Researcher: The target is small ribosomal subunit protein bS20 from Synechococcus sp.: MANNKSSKKRVEIGERNRLQNKAYKSALRTLMKRCFTACSAYIEAPGDEAKTTLTTSLNAAFSKIDKAVKRGVMHRNAGAHQKSRLSIAVKRAIEPSVS

The starting design is a 94-residue minibinder: DEKEVKKYENMIIVGAGERSDLVDFIDYFVDDSPEEQLAVKIAKEIVKKGIKIDKDVKRFLAEMMLAIDKNEMKDKKVQKKYLKRFKKILKKHQ

The predicted pose of the binder on its target:
């Protein structure tokens, strides 16, 4: 039942996926940090400019998550979950409720 | 530097509001290197042991995230510093 040709192709695909996953994770890390930095800036100094920066950063992160899901680097359920968590984080920053 | 730590404290407040979210939150800030994965291991232990993210824990996490952002966790002395601080947190919260 061994399929040596499929095994070799799977190893090569696995290496490419590992490199692509690392590149996407690094790029997403940058966008996530930018978004959370904008959240922190809004908390410290609320205003229209800070809100625009935050919204722009959120949209950039959403776009990267969508691309990761489309390329198979991230499962669609994980992508939806991360988008939801980002939306909640932005909402917490904009709405300074006690909890 | 104090402003930088405050920035990360705010990030933890908005991004890890529930303790169970902490691991996923930290995981997106680190790469696969052993030194940055240390932060994931610490986050997992916090969740596993039910440690409340109070003022002291939040500040510790914020300083660790700042060290990661500045690429300081590659230095084994820095890693040992954060492990020692985490061990103190574990004893305090037992």
């Amino acid at each position: 039942m061994a399929n040596n040709k499929s095994s070799k192709k799977r190893v090569e695909i696995g290496e490419r996926n590992r490199l692509q996953n690392k590149a996407y994770k690094s790029a997403l890390r940058t966008l996530m940090k930018r978004c959370f930095t904008a959240c922190s800036a809004y908390i410290e100094a609320p205003g229209d400019e800070a809100k625009t920066t935050l919204t722009t950063s959120l949209n950039a992160a959403f776009s990267k998550i969508d691309k990761a899901v489309k390329r198979g680097v991230m499962h669609r359920n994980a992508g939806a979950h991360q988008k939801s968590r980002l939306s909640i984080a932005v909402k917490r920053a904009i709405e300074p409720s006690v909890s | 530097d104090e402003k930088e730590v405050k920035k990360y404290e705010n990030m933890i407040i908005v991004g890890a509001g529930e303790r169970s979210d902490l691991v996923d939150f930290i995981d997106y800030f680190v790469d696969d290197s052993p030194e940055e994965q240390l932060a994931v291991k610490i986050a997992k232990e916090i969740v596993k042991k039910g440690i409340k993210i109070d003022k002291d824990v939040k500040r510790f996490l914020a300083e660790m995230m700042l060290a990661i952002d500045k690429n300081e966790m590659k230095d084994k002395k820095v890693q040992k510093k954060y492990l020692k601080r985490f061990k103190k947190i574990l004893k305090k919260h037992q």

How does it sit?

Modeller: All the complexes here are computed models, so every outcome is a prediction, not a measurement. The binder's first two helices lie against the target's helices, with binder Met11, Val14, Phe25 and Phe29 gathered around target Phe36. Binder Asn10 hydrogen-bonds to target Ser40 and Glu44, while acidic side chains pair with target Lys25, Arg29, Lys33 and Arg85.

Researcher: What do V14I and F25R do?

Modeller: The mutant comes out far behind in the prediction, with no reliable pose. Binder Val14 in helix 1 and Phe25 in helix 2 originally rest against target Phe36. Extra bulk or a charge beside that ring may be disruptive.

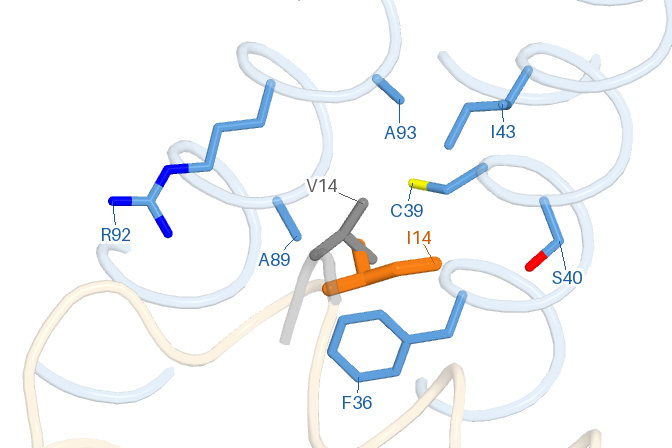
V14I, with the old side chain gray, the new one orange, and target residues including Phe36, Ala89 and Arg92 blue. Dashes in these pictures mark polar contacts in a single prediction; the description keeps to bonds found in a majority of the models.

Researcher: And M11L with Y28L?

Modeller: It ranks lower than the start. Binder Leu11 keeps methionine's contact with target Phe36, while Leu28 in helix 2 trades target Gln82 for Arg29 and Phe36. Binder Asn10 loses a hydrogen bond and Val14 some packing, which may outweigh the gains.

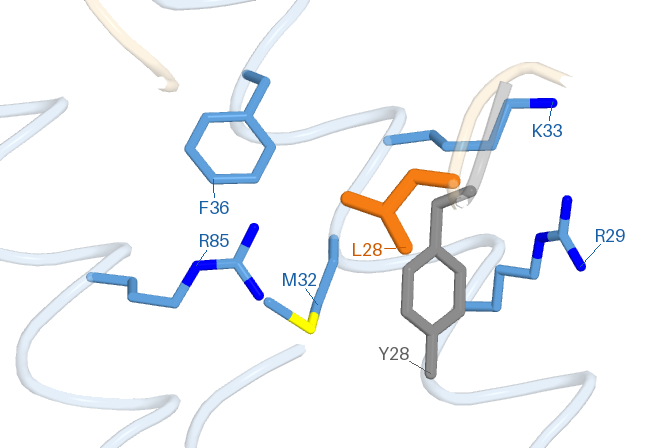
Y28L near target Arg29, Met32 and Phe36, with the old binder overlaid on the new pose.

Researcher: What about G15E and D27E?

Modeller: They are predicted to weaken binding greatly, and the binder's placement becomes uncertain. In the start, binder Gly15 grazes target Phe36, Arg85 and Ala89, and binder Asp27 pairs with target Lys25. There may be no room for glutamate at 15, though neither substitution is tested alone.

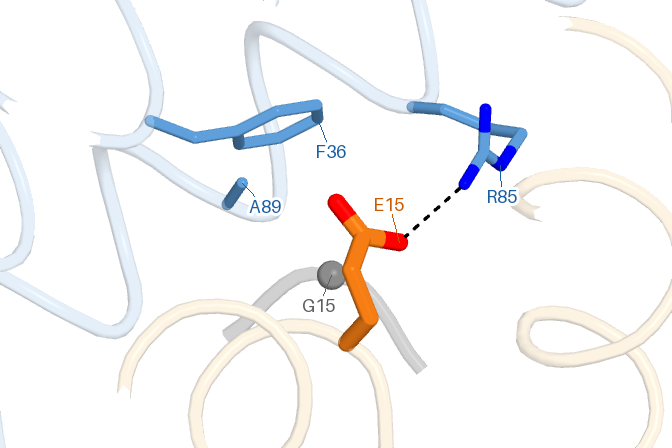
G15E beside target Phe36, Arg85 and Ala89.

Researcher: How does N10S with Y28K fare?

Modeller: It is far inferior by the score. The shorter Ser10 still touches target Ser40 but loses asparagine's hydrogen bonds. Binder Lys28 hydrogen-bonds to target Gln82, yet brings a charge near the nonpolar Met32 and Phe36 of an already basic target, a plausible further cost.

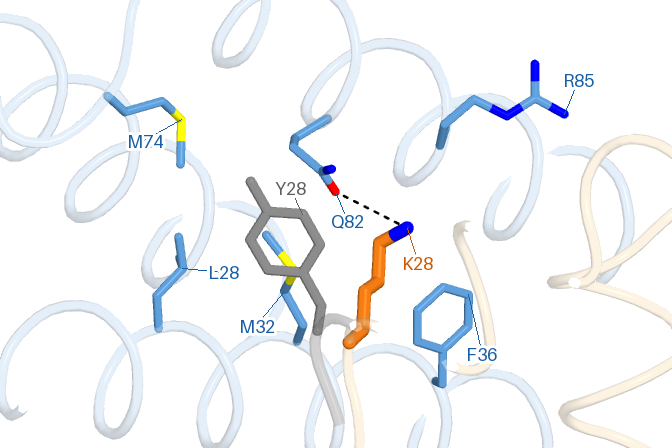
Y28K among target Met32, Phe36, Gln82 and Arg85.

Researcher: And K7H with Y28A?

Modeller: This mutant is expected to be a weaker binder. His7 in helix 1 hydrogen-bonds to target Ser40, as Lys7 does through a backbone bond. Binder Ala28 gives up tyrosine's packing against target Gln82, perhaps leaving a gap.

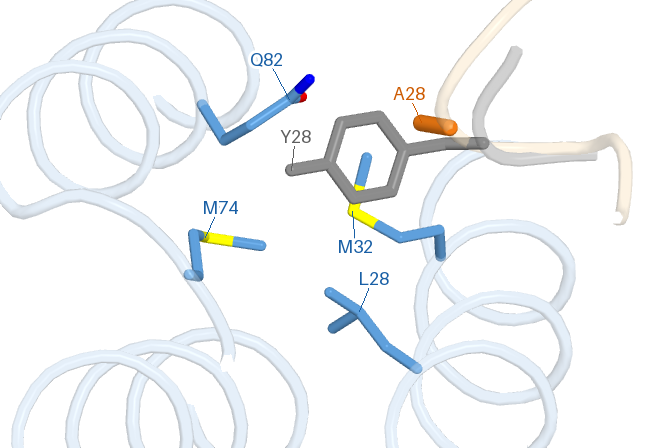
Y28A with target Leu28, Met32 and Gln82.

Researcher: What happens with K7I and F25I?

Modeller: The pair ranks far lower and yields no dependable pose. Binder Phe25 ordinarily meets target Phe36, and branched isoleucine may replace a flat ring poorly. The substitution at 7, beside target Ser40, could also contribute.

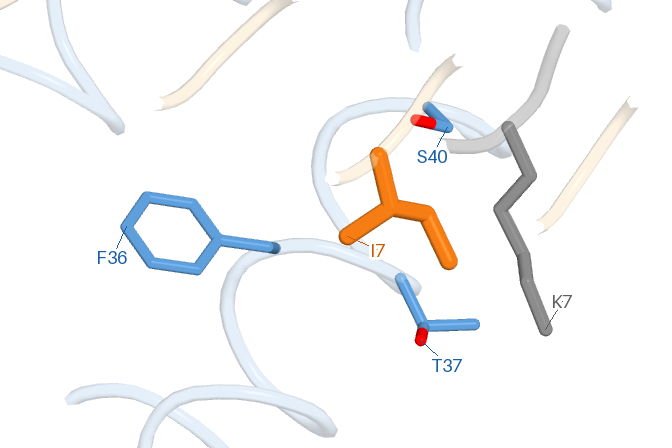
K7I next to target Phe36, Thr37 and Ser40.

Researcher: What about D21E and Y28Q?

Modeller: This mutant comes out ahead in the prediction and becomes the best design so far. In helix 2, Asp21's backbone hydrogen bond to target Arg85 gives way to a salt bridge from the longer Glu21 to target Arg92. Binder Gln28 exchanges tyrosine's contact with target Gln82 for packing against Met32 and a hydrogen bond to Arg85. Binder Asp24 also gains a bond to target His81. Both the acid's reach and the neutral amide plausibly suit this basic patch.

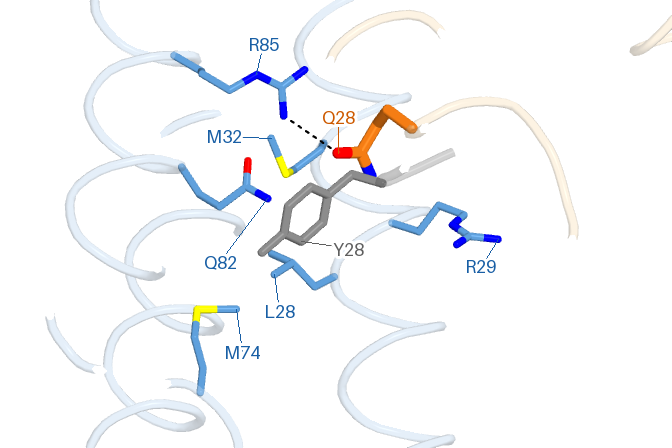
Y28Q among target Met32, Gln82 and Arg85.

Researcher: With those carried forward, what do D24G and V30Y do?

Modeller: They are predicted to strengthen binding, so both join the best design so far. The direct contacts don't explain it: Gly24 in helix 2 largely loses touch with target His81 and Arg85, and Tyr30 in the following loop loses valine's backbone bond to target Arg29. The neighbours may settle better, since binder Phe29 gains a backbone bond to that arginine and binder Gln28 moves its hydrogen bond from target Arg85 to Gln82.

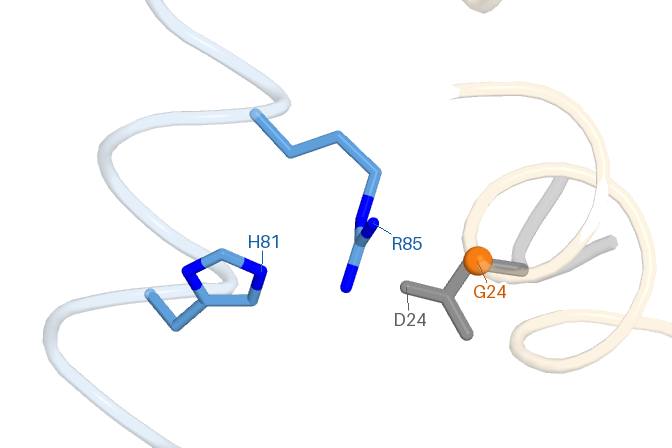
D24G beside target His81 and Arg85.

Researcher: And adding D32N and D69G?

Modeller: The mutant ranks about level, so neither is kept. Loop residue 32 hardly reaches the target to begin with. Gly69 in helix 4 loses aspartate's salt bridge to target Lys33, suggesting that this pairing is dispensable.

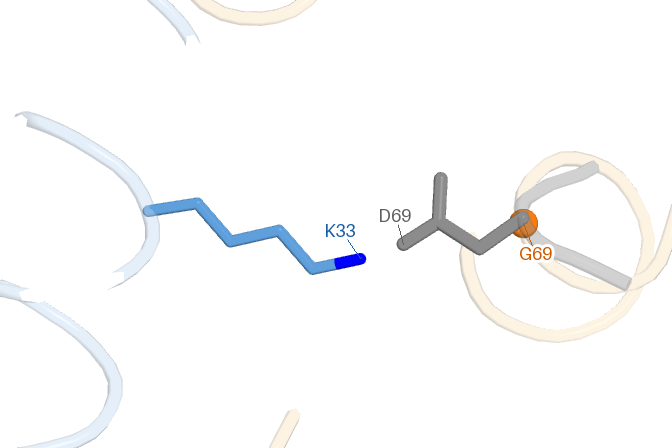
D69G with target Lys33.

Researcher: How about M11F with G17Y?

Modeller: Predicted binding is essentially unchanged, and the best design so far stands. Binder Phe11 keeps target Phe36 and adds Thr37 and Ser40, while loop residue Tyr17 lies against target Arg92, which glycine only brushes. Binder Gln28 loses its contacts with target Phe36 and Gln82, possibly cancelling the gain.

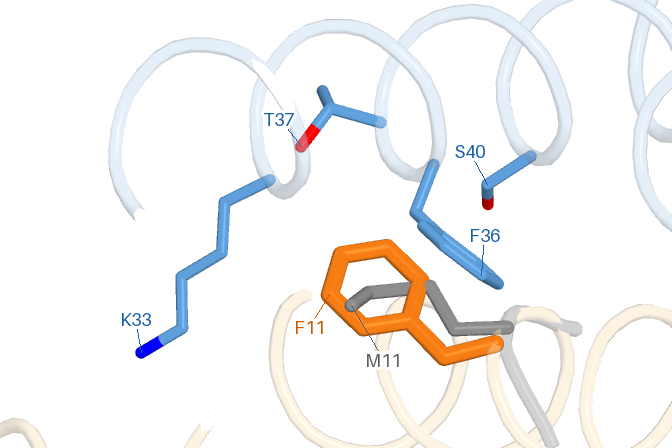
M11F near target Phe36, Thr37 and Ser40.

Researcher: What does V14I do alongside Y30F?

Modeller: That mutant is expected to be a much weaker binder. Binder Ile14 retains valine's contacts and adds target Cys39, and Phe30, like tyrosine, scarcely meets the target. However, binder Gln28 loses its bond to target Gln82, and binder Asp31 its salt bridge to target Lys25. The larger residue at 14 may shift the binder, but Y30F cannot be excluded.

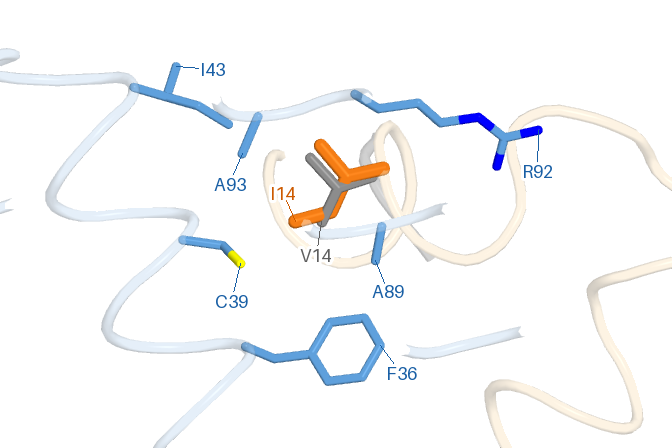
V14I among target Phe36, Cys39, Ala89 and Ala93.

Researcher: And A16Q with F29Y?

Modeller: It ranks far lower, without a trustworthy pose. Loop residue Ala16 only skims target Arg92, whereas binder Phe29 in helix 2 nestles against target Met32, Lys33 and Phe36. Tyrosine's hydroxyl may be hard to accommodate there.

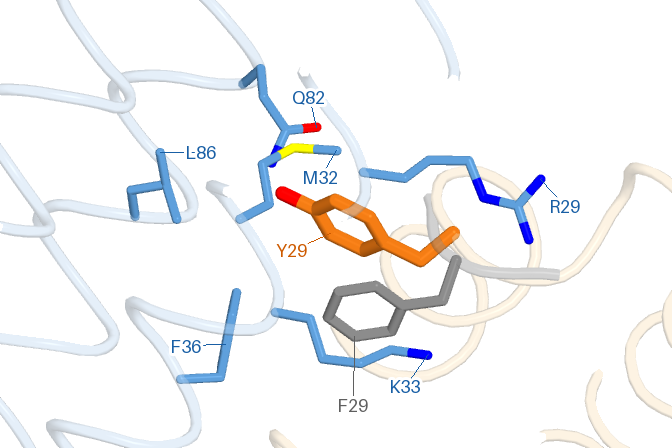
F29Y near target Met32, Lys33 and Phe36, with the mutant overlaid on the earlier design's pose.

Researcher: What about F29I and Y30Q?

Modeller: The result is inferior by the score. Of phenylalanine's partners, binder Ile29 keeps only target Phe36, perhaps because a side chain branching so near the backbone fits poorly. Binder Gln30 gains a backbone bond to target Arg29, but the salt bridge to target Lys25 disappears.

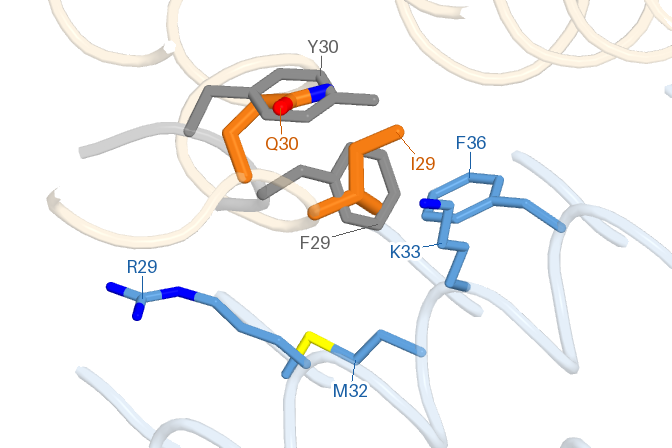
F29I and Y30Q with target Arg29, Met32, Lys33 and Phe36.

Researcher: How do V14Q and E36D fare?

Modeller: They come out far behind in the prediction, with no well-defined complex. Glutamine would bring a polar group to valine's place among target Phe36, Ala89 and Ala93. Shortening binder Glu36 in helix 3 could also strain its salt bridge to target Arg29.

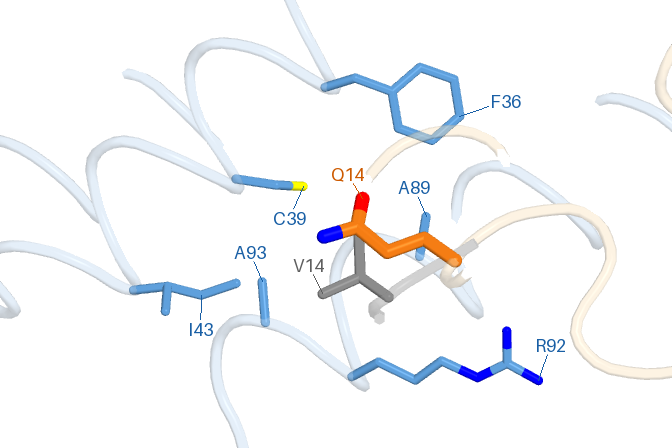
V14Q among target Phe36, Ala89, Arg92 and Ala93.

Researcher: And G17Q with Q28W?

Modeller: These are predicted to weaken binding. Binder Gln17 gains packing against target Arg92. Trp28 spreads across target Leu28, Met32, Gln82 and Arg85 but lacks glutamine's hydrogen bond to Gln82, and binder Glu36 loses its salt bridge. The large ring may unsettle its surroundings.

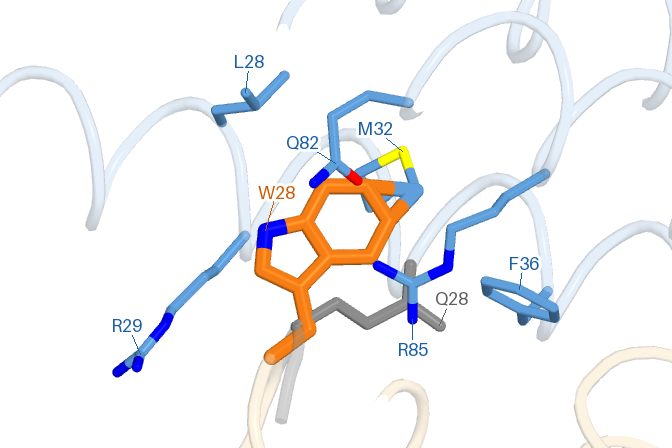
Q28W with target Leu28, Met32, Gln82 and Arg85.

Researcher: What do F29L and Y30V do?

Modeller: The mutant is about even by the score and is not carried forward. Binder Leu29 preserves phenylalanine's packing against target Met32, Lys33 and Phe36, and the restored Val30 takes over the backbone bond to target Arg29. Salt bridges to target Lys25 and Arg29 vanish, suggesting that the packing matters more.

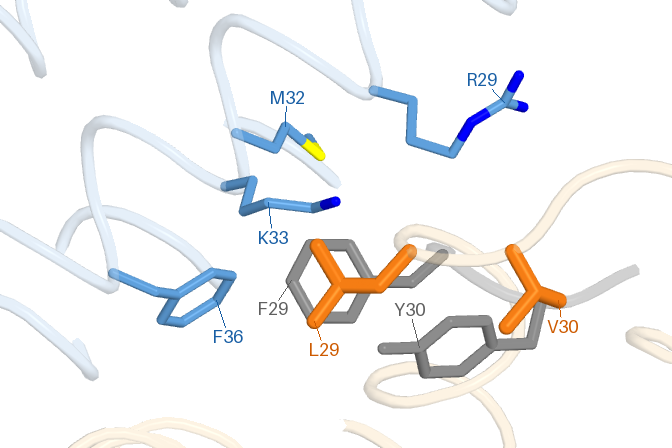
F29L and Y30V beside target Arg29, Met32, Lys33 and Phe36.

Researcher: Which design is best overall?

Modeller: The one carrying D21E, D24G, Y28Q and V30Y, which ranks far higher than the start and has a confidently predicted interface: DEKEVKKYENMIIVGAGERSELVGFIDQFYDDSPEEQLAVKIAKEIVKKGIKIDKDVKRFLAEMMLAIDKNEMKDKKVQKKYLKRFKKILKKHQ

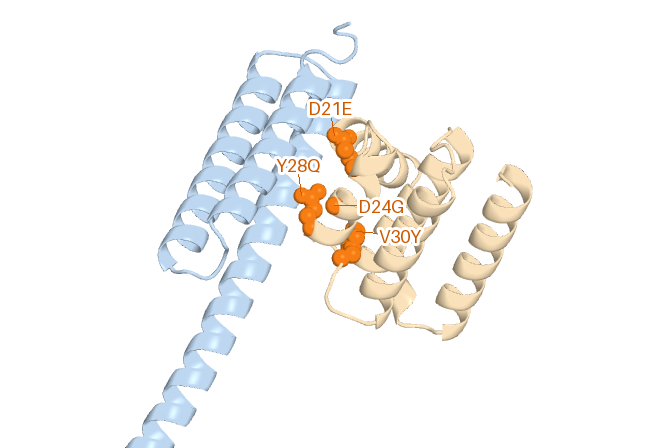
The final complex, with the target pale blue, the binder pale orange and side chains that differ from the start as orange spheres.

Researcher: So what does this target want from a binder?

Modeller: The substitutions come in pairs, so individual preferences are inferences. The predictions favor a close nonpolar fit around target Phe36: valine at binder position 14, phenylalanine at 25, phenylalanine or leucine at 29, and methionine or phenylalanine at 11.

Around that core, they favor binder Asn10 hydrogen-bonding to target Ser40 and Glu44, a long acidic side chain at 21 reaching target Arg92, and a neutral amide at 28 facing target Gln82. Binder Gly24 and Tyr30 are favored together despite little direct contact, while the outer salt bridges appear more negotiable.

The predictions argue against larger or polar residues at binder position 14, glutamate at 15, replacing the ring at 25, tyrosine or isoleucine at 29, and a tiny, greasy, bulky or positive residue at 28. Added contact alone does not reliably raise a design's rank.